User: The target is a TusA family sulfurtransferase from Neokomagataea.

Target sequence: MKENEIHTIDIRDKKCPMTTVYIRTKFDSIDAGDKLEIILKGHETRKNVQEMLRFIPCIVVKDFDVYMDDNSFSGLIEKE

Starting antibody Fv, with heavy (H:) and light (L:) chains each numbered sequentially: VH: EVQLVESGGGLVQPGGSLRLSCVASGLKLSKAQVSWVRQAPGKGLEWVSAISGNNGNTYYSDSVKGRFTISRDSSMNTLYLQMDSLRVEDTAVYFCARGLRIIISPGGRFDGMLKYWGQGTLVTVSS VL: QSVVTQPPSVSAAPGQKVTISCSGGSFGSSSILVSWYQQLPGTAPKLLIYDNSERASGIPDRFSGSKSGTSATLDITGLQTGDEADYYCGTGDNSRKRAVFGGGTKLTVL

The predicted pose of the binder on its target:
Amino acid sequence: MKENEIHTIDIRDKKCPMTTVYIRTKFDSIDAGDKLEIILKGHETRKNVQEMLRFIPCIVVKDFDVYMDDNSFSGLIEKE
Amino acid sequence: EVQLVESGGGLVQPGGSLRLSCVASGLKLSKAQVSWVRQAPGKGLEWVSAISGNNGNTYYSDSVKGRFTISRDSSMNTLYLQMDSLRVEDTAVYFCARGLRIIISPGGRFDGMLKYWGQGTLVTVSS
Amino acid sequence: QSVVTQPPSVSAAPGQKVTISCSGGSFGSSSILVSWYQQLPGTAPKLLIYDNSERASGIPDRFSGSKSGTSATLDITGLQTGDEADYYCGTGDNSRKRAVFGGGTKLTVL
């Protein structure tokens, strides 16, 4: 039996408003119960993505934390 | 049903070569990081090599770098390990393994987590 | 190359709790994610815990993991004789693009 998978989207090279568009598109394409790891850059993008996540059917598994020393962050959500 | 099956192990003299294969069914090896992990008889696990799911970048432990080559044939859902210049210390059971992460864009995380494992294939390097 | 250290053996009675440690010089970094594996004799390793504390599907909640400071731990409560196995921590280092396993811990259930 195949276990639910973890999908990764890296938006470090994307600019608003496309950052949330890429995340929403990917979130809509994954199965319920799958997880999505989001890699992003910058505090403003982090804040905007955190706000968007409040309005979609997901559980925050791991809140954004430092990813690399390039002002990037990684978070993990699960699709309900 | 998910299954990974390794093959190609055997007895070889030091300095020789072998090519290992790992055929997957029930899941795709493309777009996921896949690894070779070995275990010498009576010893612990040792990571050997990985190939990235998205861009096909390859990574090697220092113990095998320059001697082993990992590759993948996505159309055949098969992972390979070409082992050259074999040494006695390369004697081990070699496992094929894949994690849960599917890398969709360039530059995704290096994945050390391994969920799916084969049964292993034994490589013996002896005179 | 990094060294990841585990005690070579631990033991406890059925029903008890055991803690297996895993330590390395870079563990304080968020670039290091820890996984835990159980290996029963003659079998391939089985993933128990990934990403420091996430339980793999089908793993009972008496197995738990954490990472703090320079170390990680696997806790097993309600020990059963079937838990007798070798246990490995495995690290993925995103900054170095490498994985390293600990040397393994043999758990004996007395």

Advisor: Every structure and binding effect described here is predicted by computation, not measured.

User: What happens with H:Ile102 to Leu and H:Arg109 to Tyr, both in CDR-H3?

Advisor: Predicted affinity falls. In the starting design, H:Ile102 packs against target Glu5 and His7 and makes backbone hydrogen bonds with Ile6 and Thr8. H:Arg109 forms a salt bridge with Glu37, rests on Tyr67 and hydrogen-bonds to Ser74. Tyrosine cannot supply that charge, but the candidate has no reliable pose, and neither substitution can be singled out.

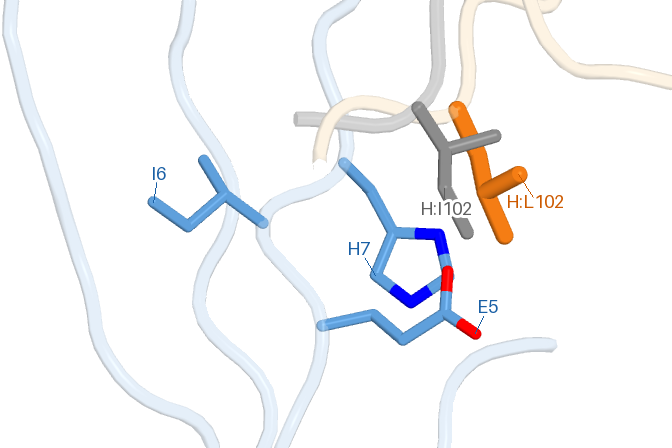
H:Ile102 to Leu near Glu5, Ile6 and His7, with the old side chain gray, the new orange and target residues blue. Here and below, any dashes link polar atoms that lie close in one sampled model; a bond that most other predictions lack is treated as absent in the text.

User: And L:Asn94 to Gln, in CDR-L3?

Advisor: This is predicted to be deleterious. The asparagine packs on and hydrogen-bonds to target Tyr67. A longer side chain may misplace the amide, though the modelled complex is too uncertain to tell.

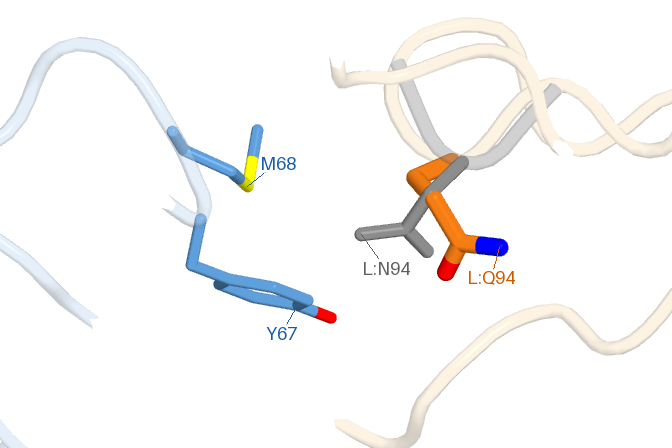
L:Asn94 to Gln beside target Tyr67 and Met68.

User: What about H:Arg98 to Met with H:Arg109 to Glu?

Advisor: The pair is computed to be unfavorable. These CDR-H3 arginines pair with target Glu5 and Glu37, respectively. Both positive charges go, and the new glutamate could repel Glu37, although no dependable pose emerges. The starting design remains the incumbent.

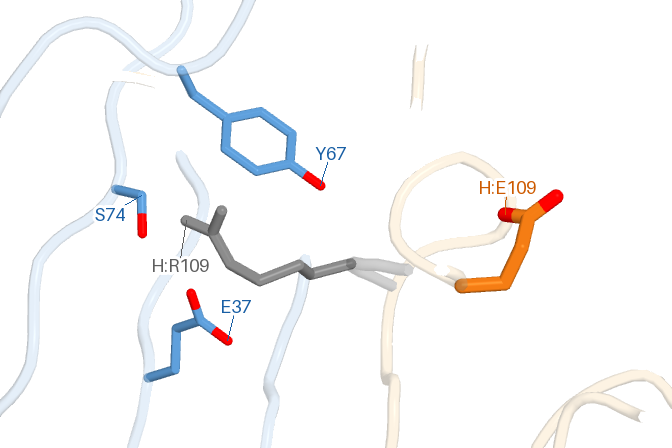
H:Arg109 to Glu, overlaid on the earlier pose, with target Glu37, Tyr67 and Ser74.

User: How does H:Tyr116 to Val fare, at the end of CDR-H3?

Advisor: Predicted affinity rises, making this the incumbent. The tyrosine hydrogen-bonded to the backbone of target Glu3, whereas valine makes no lasting contact. H:Arg101 and H:Ile103 now pack on Thr8, and H:Ile104 gains a backbone hydrogen bond to Lys26, while some contacts with Glu3 and Ile6 disappear. The benefit may be indirect, through the loop settling differently.

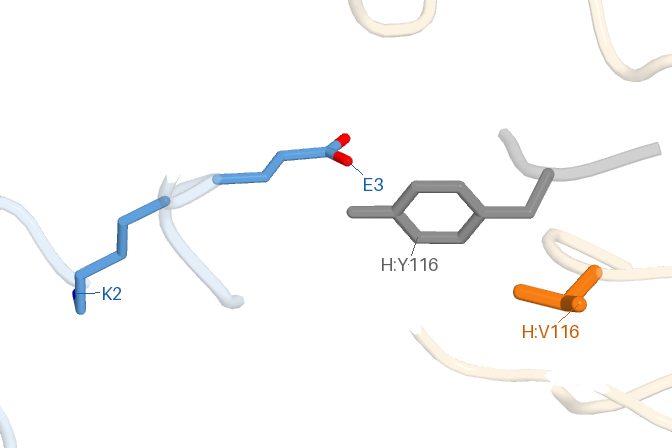
H:Tyr116 to Val near target Lys2 and Glu3.

User: What of H:Gly108 to Trp in CDR-H3, with L:Ser57 to His in CDR-L2?

Advisor: Predicted affinity decreases, so the incumbent stays. Tryptophan, like glycine, only grazes target Asp10 and Arg12, and histidine lies against Glu3 as serine did. The added bulk brings no new partners, while H:Arg101 and H:Ile103 lose their packing on Thr8.

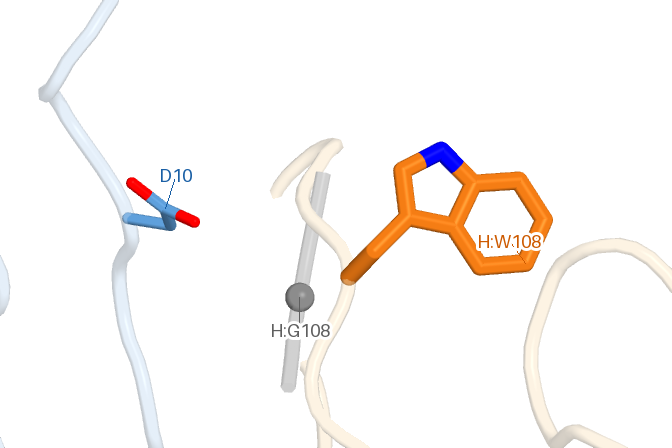
H:Gly108 to Trp beside target Asp10.

User: And H:Ile102 to Val together with L:Asn94 to Asp?

Advisor: Predicted affinity increases greatly, and both substitutions carry forward. Valine keeps isoleucine's packing and backbone bonds, as suits a beta-branched residue paired with a target strand. Aspartate adds a salt bridge to Arg12, a hydrogen bond to Tyr67 and packing on Met68, despite lying near the like-charged Asp10. H:Pro106 gains contact with Ile9 and Lys14, and H:Gly107 bonds to the Asp10 backbone, while H:Arg98 loses its salt bridge. Each substitution's share is unknown.

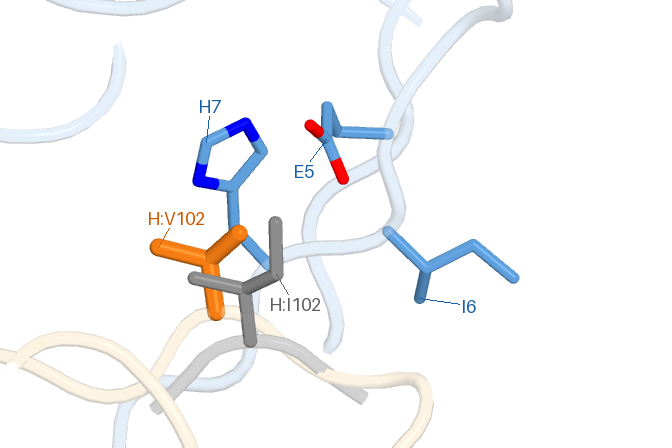
H:Ile102 to Val with target Glu5, Ile6 and His7.

User: What does H:Val102 to Ser do?

Advisor: It is predicted to be strongly deleterious, and the complex cannot be placed with confidence. Serine could in principle make the same backbone bonds to target Ile6 and Thr8. It probably lacks valine's strand preference and the nonpolar surface that covered Glu5 and His7.

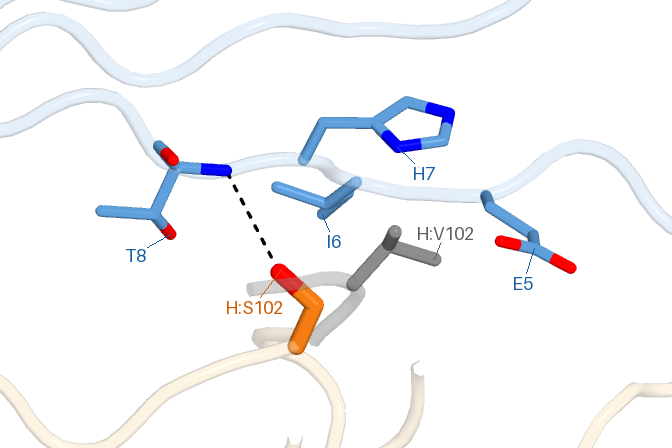
H:Val102 to Ser with target Glu5 through Thr8.

User: What about H:Ser105 to Gln, L:Ser29 to Ala and L:Ser57 to Arg together?

Advisor: The combination is computed to be favorable and becomes the incumbent. L:Arg57 packs on target Glu3 and forms a salt bridge, where serine had only a glancing contact. H:Gln105 brushes Ile9 and Lys26 instead of Tyr22, and L:Ala29, in CDR-L1, still just skims Tyr67. Nearby, L:Ser31 gains a hydrogen bond to the Tyr67 backbone. The charge pair is a plausible cause, but it is not isolated.

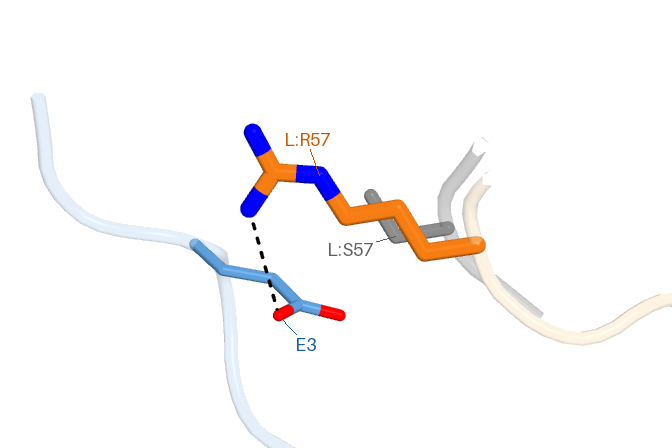
L:Ser57 to Arg beside target Glu3.

User: How about H:Arg101 to His, in CDR-H3?

Advisor: Predicted affinity falls sharply. Arginine packed on target Thr8 and formed a salt bridge with Glu37. The shorter, mostly uncharged histidine touches Ile6 and Glu37 and hydrogen-bonds to Thr8, but loses the charge pair. Backbone bonds from H:Gly107 to Asp10 and H:Arg109 to Thr8 also vanish, suggesting that this arginine helps seat the loop.

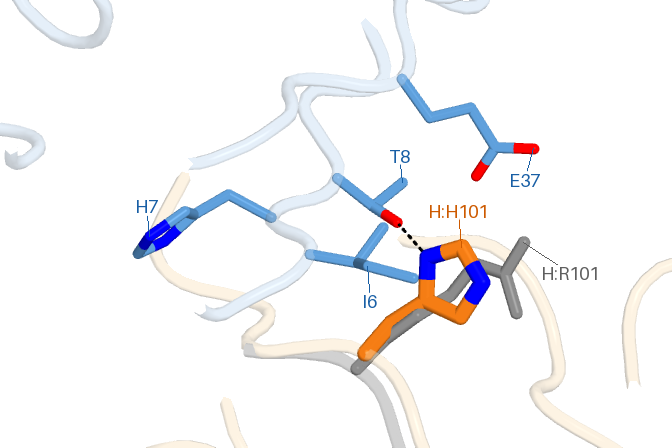
H:Arg101 to His among target Ile6, His7, Thr8 and Glu37.

User: And H:Leu100 to Glu, L:Tyr50 to Met and L:Asp94 to Asn?

Advisor: Together they are computed to be highly unfavorable, with no trustworthy pose. H:Leu100 in CDR-H3 and the framework residue L:Tyr50 both packed on target Ile6, a nonpolar partner ill-suited to glutamate. Asparagine also gives up the charge that paired with Arg12. Any of the three could contribute.

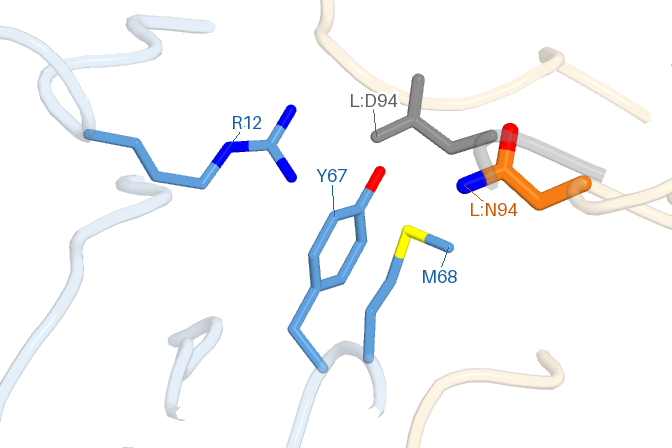
L:Asp94 to Asn near target Arg12, Tyr67 and Met68.

User: What about H:Leu100 to Phe with L:Tyr50 to Gly?

Advisor: Predicted affinity decreases steeply, leaving the incumbent in place. Phenylalanine still packs on target Ile6, but glycine has no side chain to replace the tyrosine's contact there. Contacts around Thr8 also rearrange, and H:Arg109 loses its backbone bond. The missing ring may matter, though phenylalanine could share responsibility.

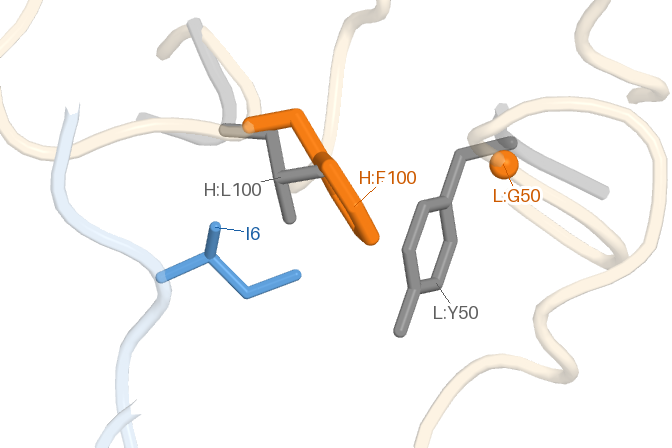
H:Leu100 to Phe and L:Tyr50 to Gly around target Ile6.

User: What does H:Gly107 to Ile do, within CDR-H3?

Advisor: This is predicted to be severely deleterious. Glycine made a backbone hydrogen bond with target Asp10, whereas isoleucine merely brushes Asp10 and Asp13. H:Pro106 leaves Tyr22, and H:Arg109 loses its backbone bond to Thr8. The loop may need glycine's small size or flexibility here.

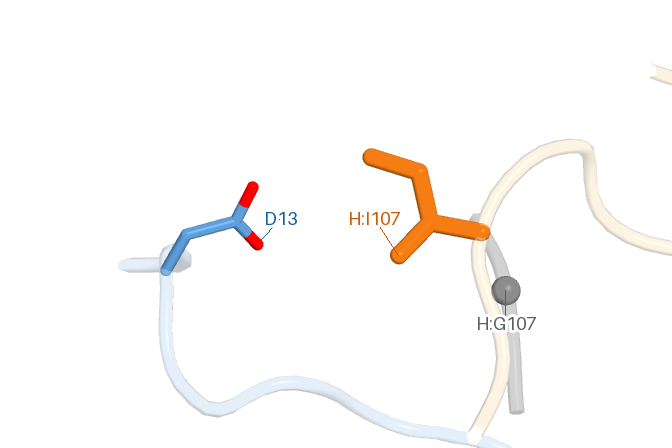
H:Gly107 to Ile near target Asp13.

User: And H:Ile104 to Leu, in the same loop?

Advisor: It is predicted to be beneficial and gives a new incumbent. Leucine keeps the packing on target His7 and Lys26 and the backbone bond to Thr8, and also reaches Ile9. Branching farther from the backbone seems to fit this space between strand and helix better.

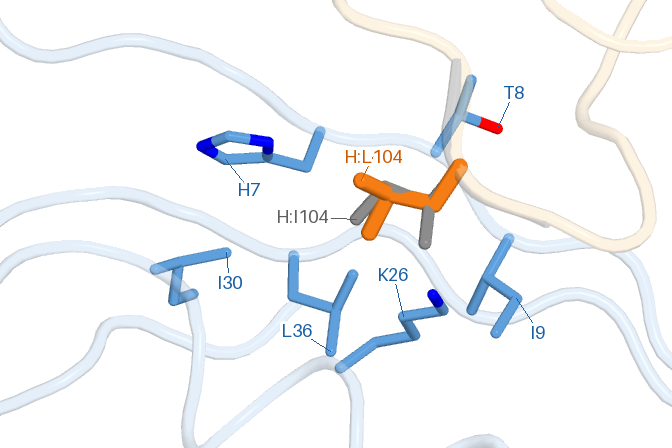
H:Ile104 to Leu among target His7, Thr8, Ile9, Lys26, Ile30 and Leu36.

User: How does H:Arg109 to Met fare?

Advisor: Predicted affinity falls a long way. Arginine formed a salt bridge with target Glu37, hydrogen-bonded to Tyr67, packed on both and made a backbone bond to Thr8. Methionine only packs on Thr8 and Ile39, and L:Ser30 and L:Asp94 lose their packing on Tyr67. A long side chain apparently falls short without the charged, hydrogen-bonding tip.

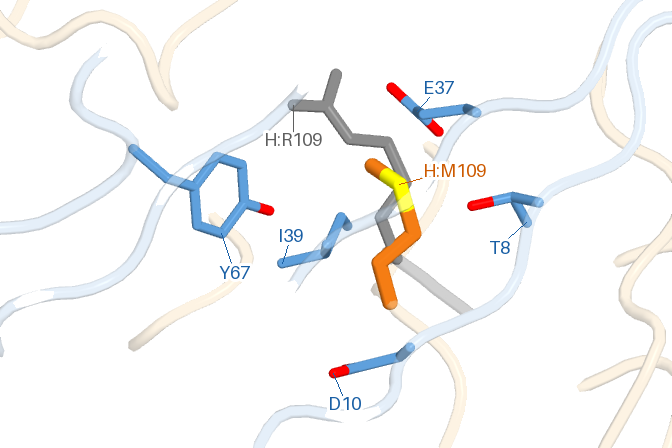
H:Arg109 to Met with target Thr8, Asp10, Glu37, Ile39 and Tyr67.

User: What about H:Gly107 to Pro with L:Arg57 to Ser?

Advisor: That pair is computed to be very unfavorable. Proline, rigid and lacking a backbone NH, loses the bond to target Asp10, and neighboring H:Pro106 comes away from Ile9, Lys14 and Tyr22. Serine also forfeits the Glu3 salt bridge, so the cost may come from both sites.

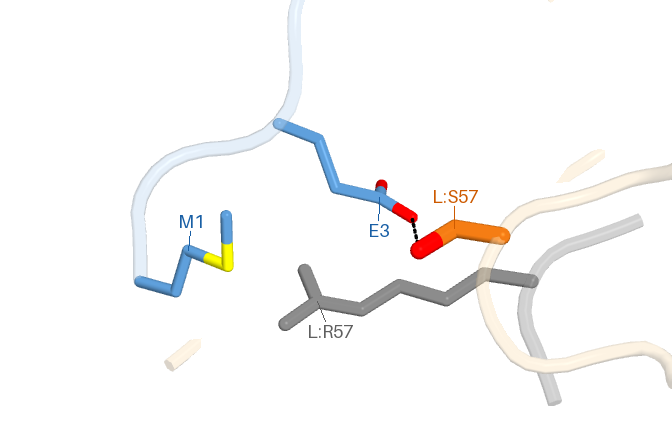
L:Arg57 to Ser near target Met1 and Glu3.

User: And H:Gly107 to Asn, L:Arg57 to Ser and L:Asp94 to Glu?

Advisor: Predicted affinity decreases greatly. Asparagine packs on target Asp10 without glycine's backbone bond, and H:Pro106 again loses those three partners. Serine touches Glu3 but cannot pair with its charge. Glutamate keeps the Arg12 salt bridge and avoids Asp10, yet loses the hydrogen bond to Tyr67. The effects cannot be separated, though every replacement of H:Gly107 coincides with disrupted H:Pro106 packing.

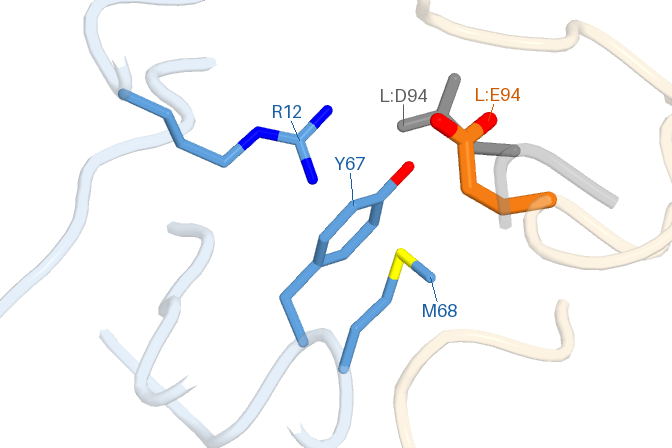
L:Asp94 to Glu with target Arg12, Tyr67 and Met68.

User: Which design is best overall?

Advisor: The candidate that introduced H:Leu104, with predicted affinity far above the start. It also carries H:Val102, H:Gln105, H:Val116, L:Ala29, L:Arg57 and L:Asp94.

Its sequence: VH: EVQLVESGGGLVQPGGSLRLSCVASGLKLSKAQVSWVRQAPGKGLEWVSAISGNNGNTYYSDSVKGRFTISRDSSMNTLYLQMDSLRVEDTAVYFCARGLRVILQPGGRFDGMLKVWGQGTLVTVSS VL: QSVVTQPPSVSAAPGQKVTISCSGGSFGASSILVSWYQQLPGTAPKLLIYDNSERARGIPDRFSGSKSGTSATLDITGLQTGDEADYYCGTGDDSRKRAVFGGGTKLTVL

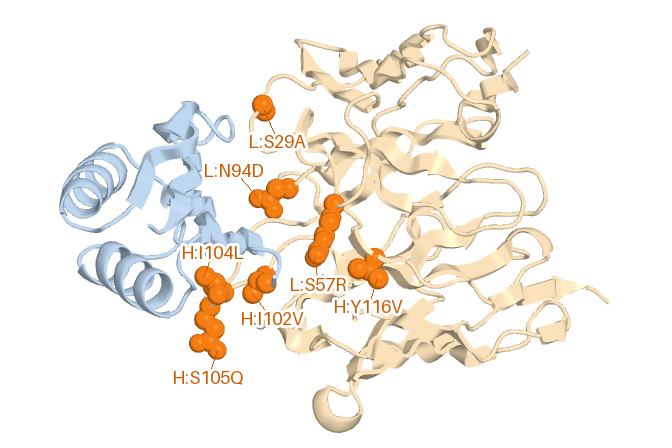
The final complex, with the target pale blue, the binder pale orange and side chains that differ from the start as orange spheres.

User: What does this target want from a binder?

Advisor: The predictions favor a CDR-H3 that pairs backbone to backbone with the target strand from Ile6 to Asp10. That pairing goes with nonpolar side chains: beta-branched H:Val102 against Glu5 and His7, and H:Leu104 reaching Ile9 and Lys26. H:Gly107 appears to let H:Pro106 rest on Ile9, Lys14 and Tyr22, and arginine is favored at both H:101 and H:109, facing Glu37.

Less certainly, because these positions mostly changed alongside others, the predictions favor H:Leu100 and L:Tyr50 covering Ile6, a positive L:Arg57 at Glu3, and a short, acidic L:Asp94 engaging Arg12 and Tyr67. Valine is preferred over tyrosine at H:116, despite making no steady contact.

They argue against serine at H:102, larger residues at H:107, glutamine at L:94, and removing either positive charge beside Glu37.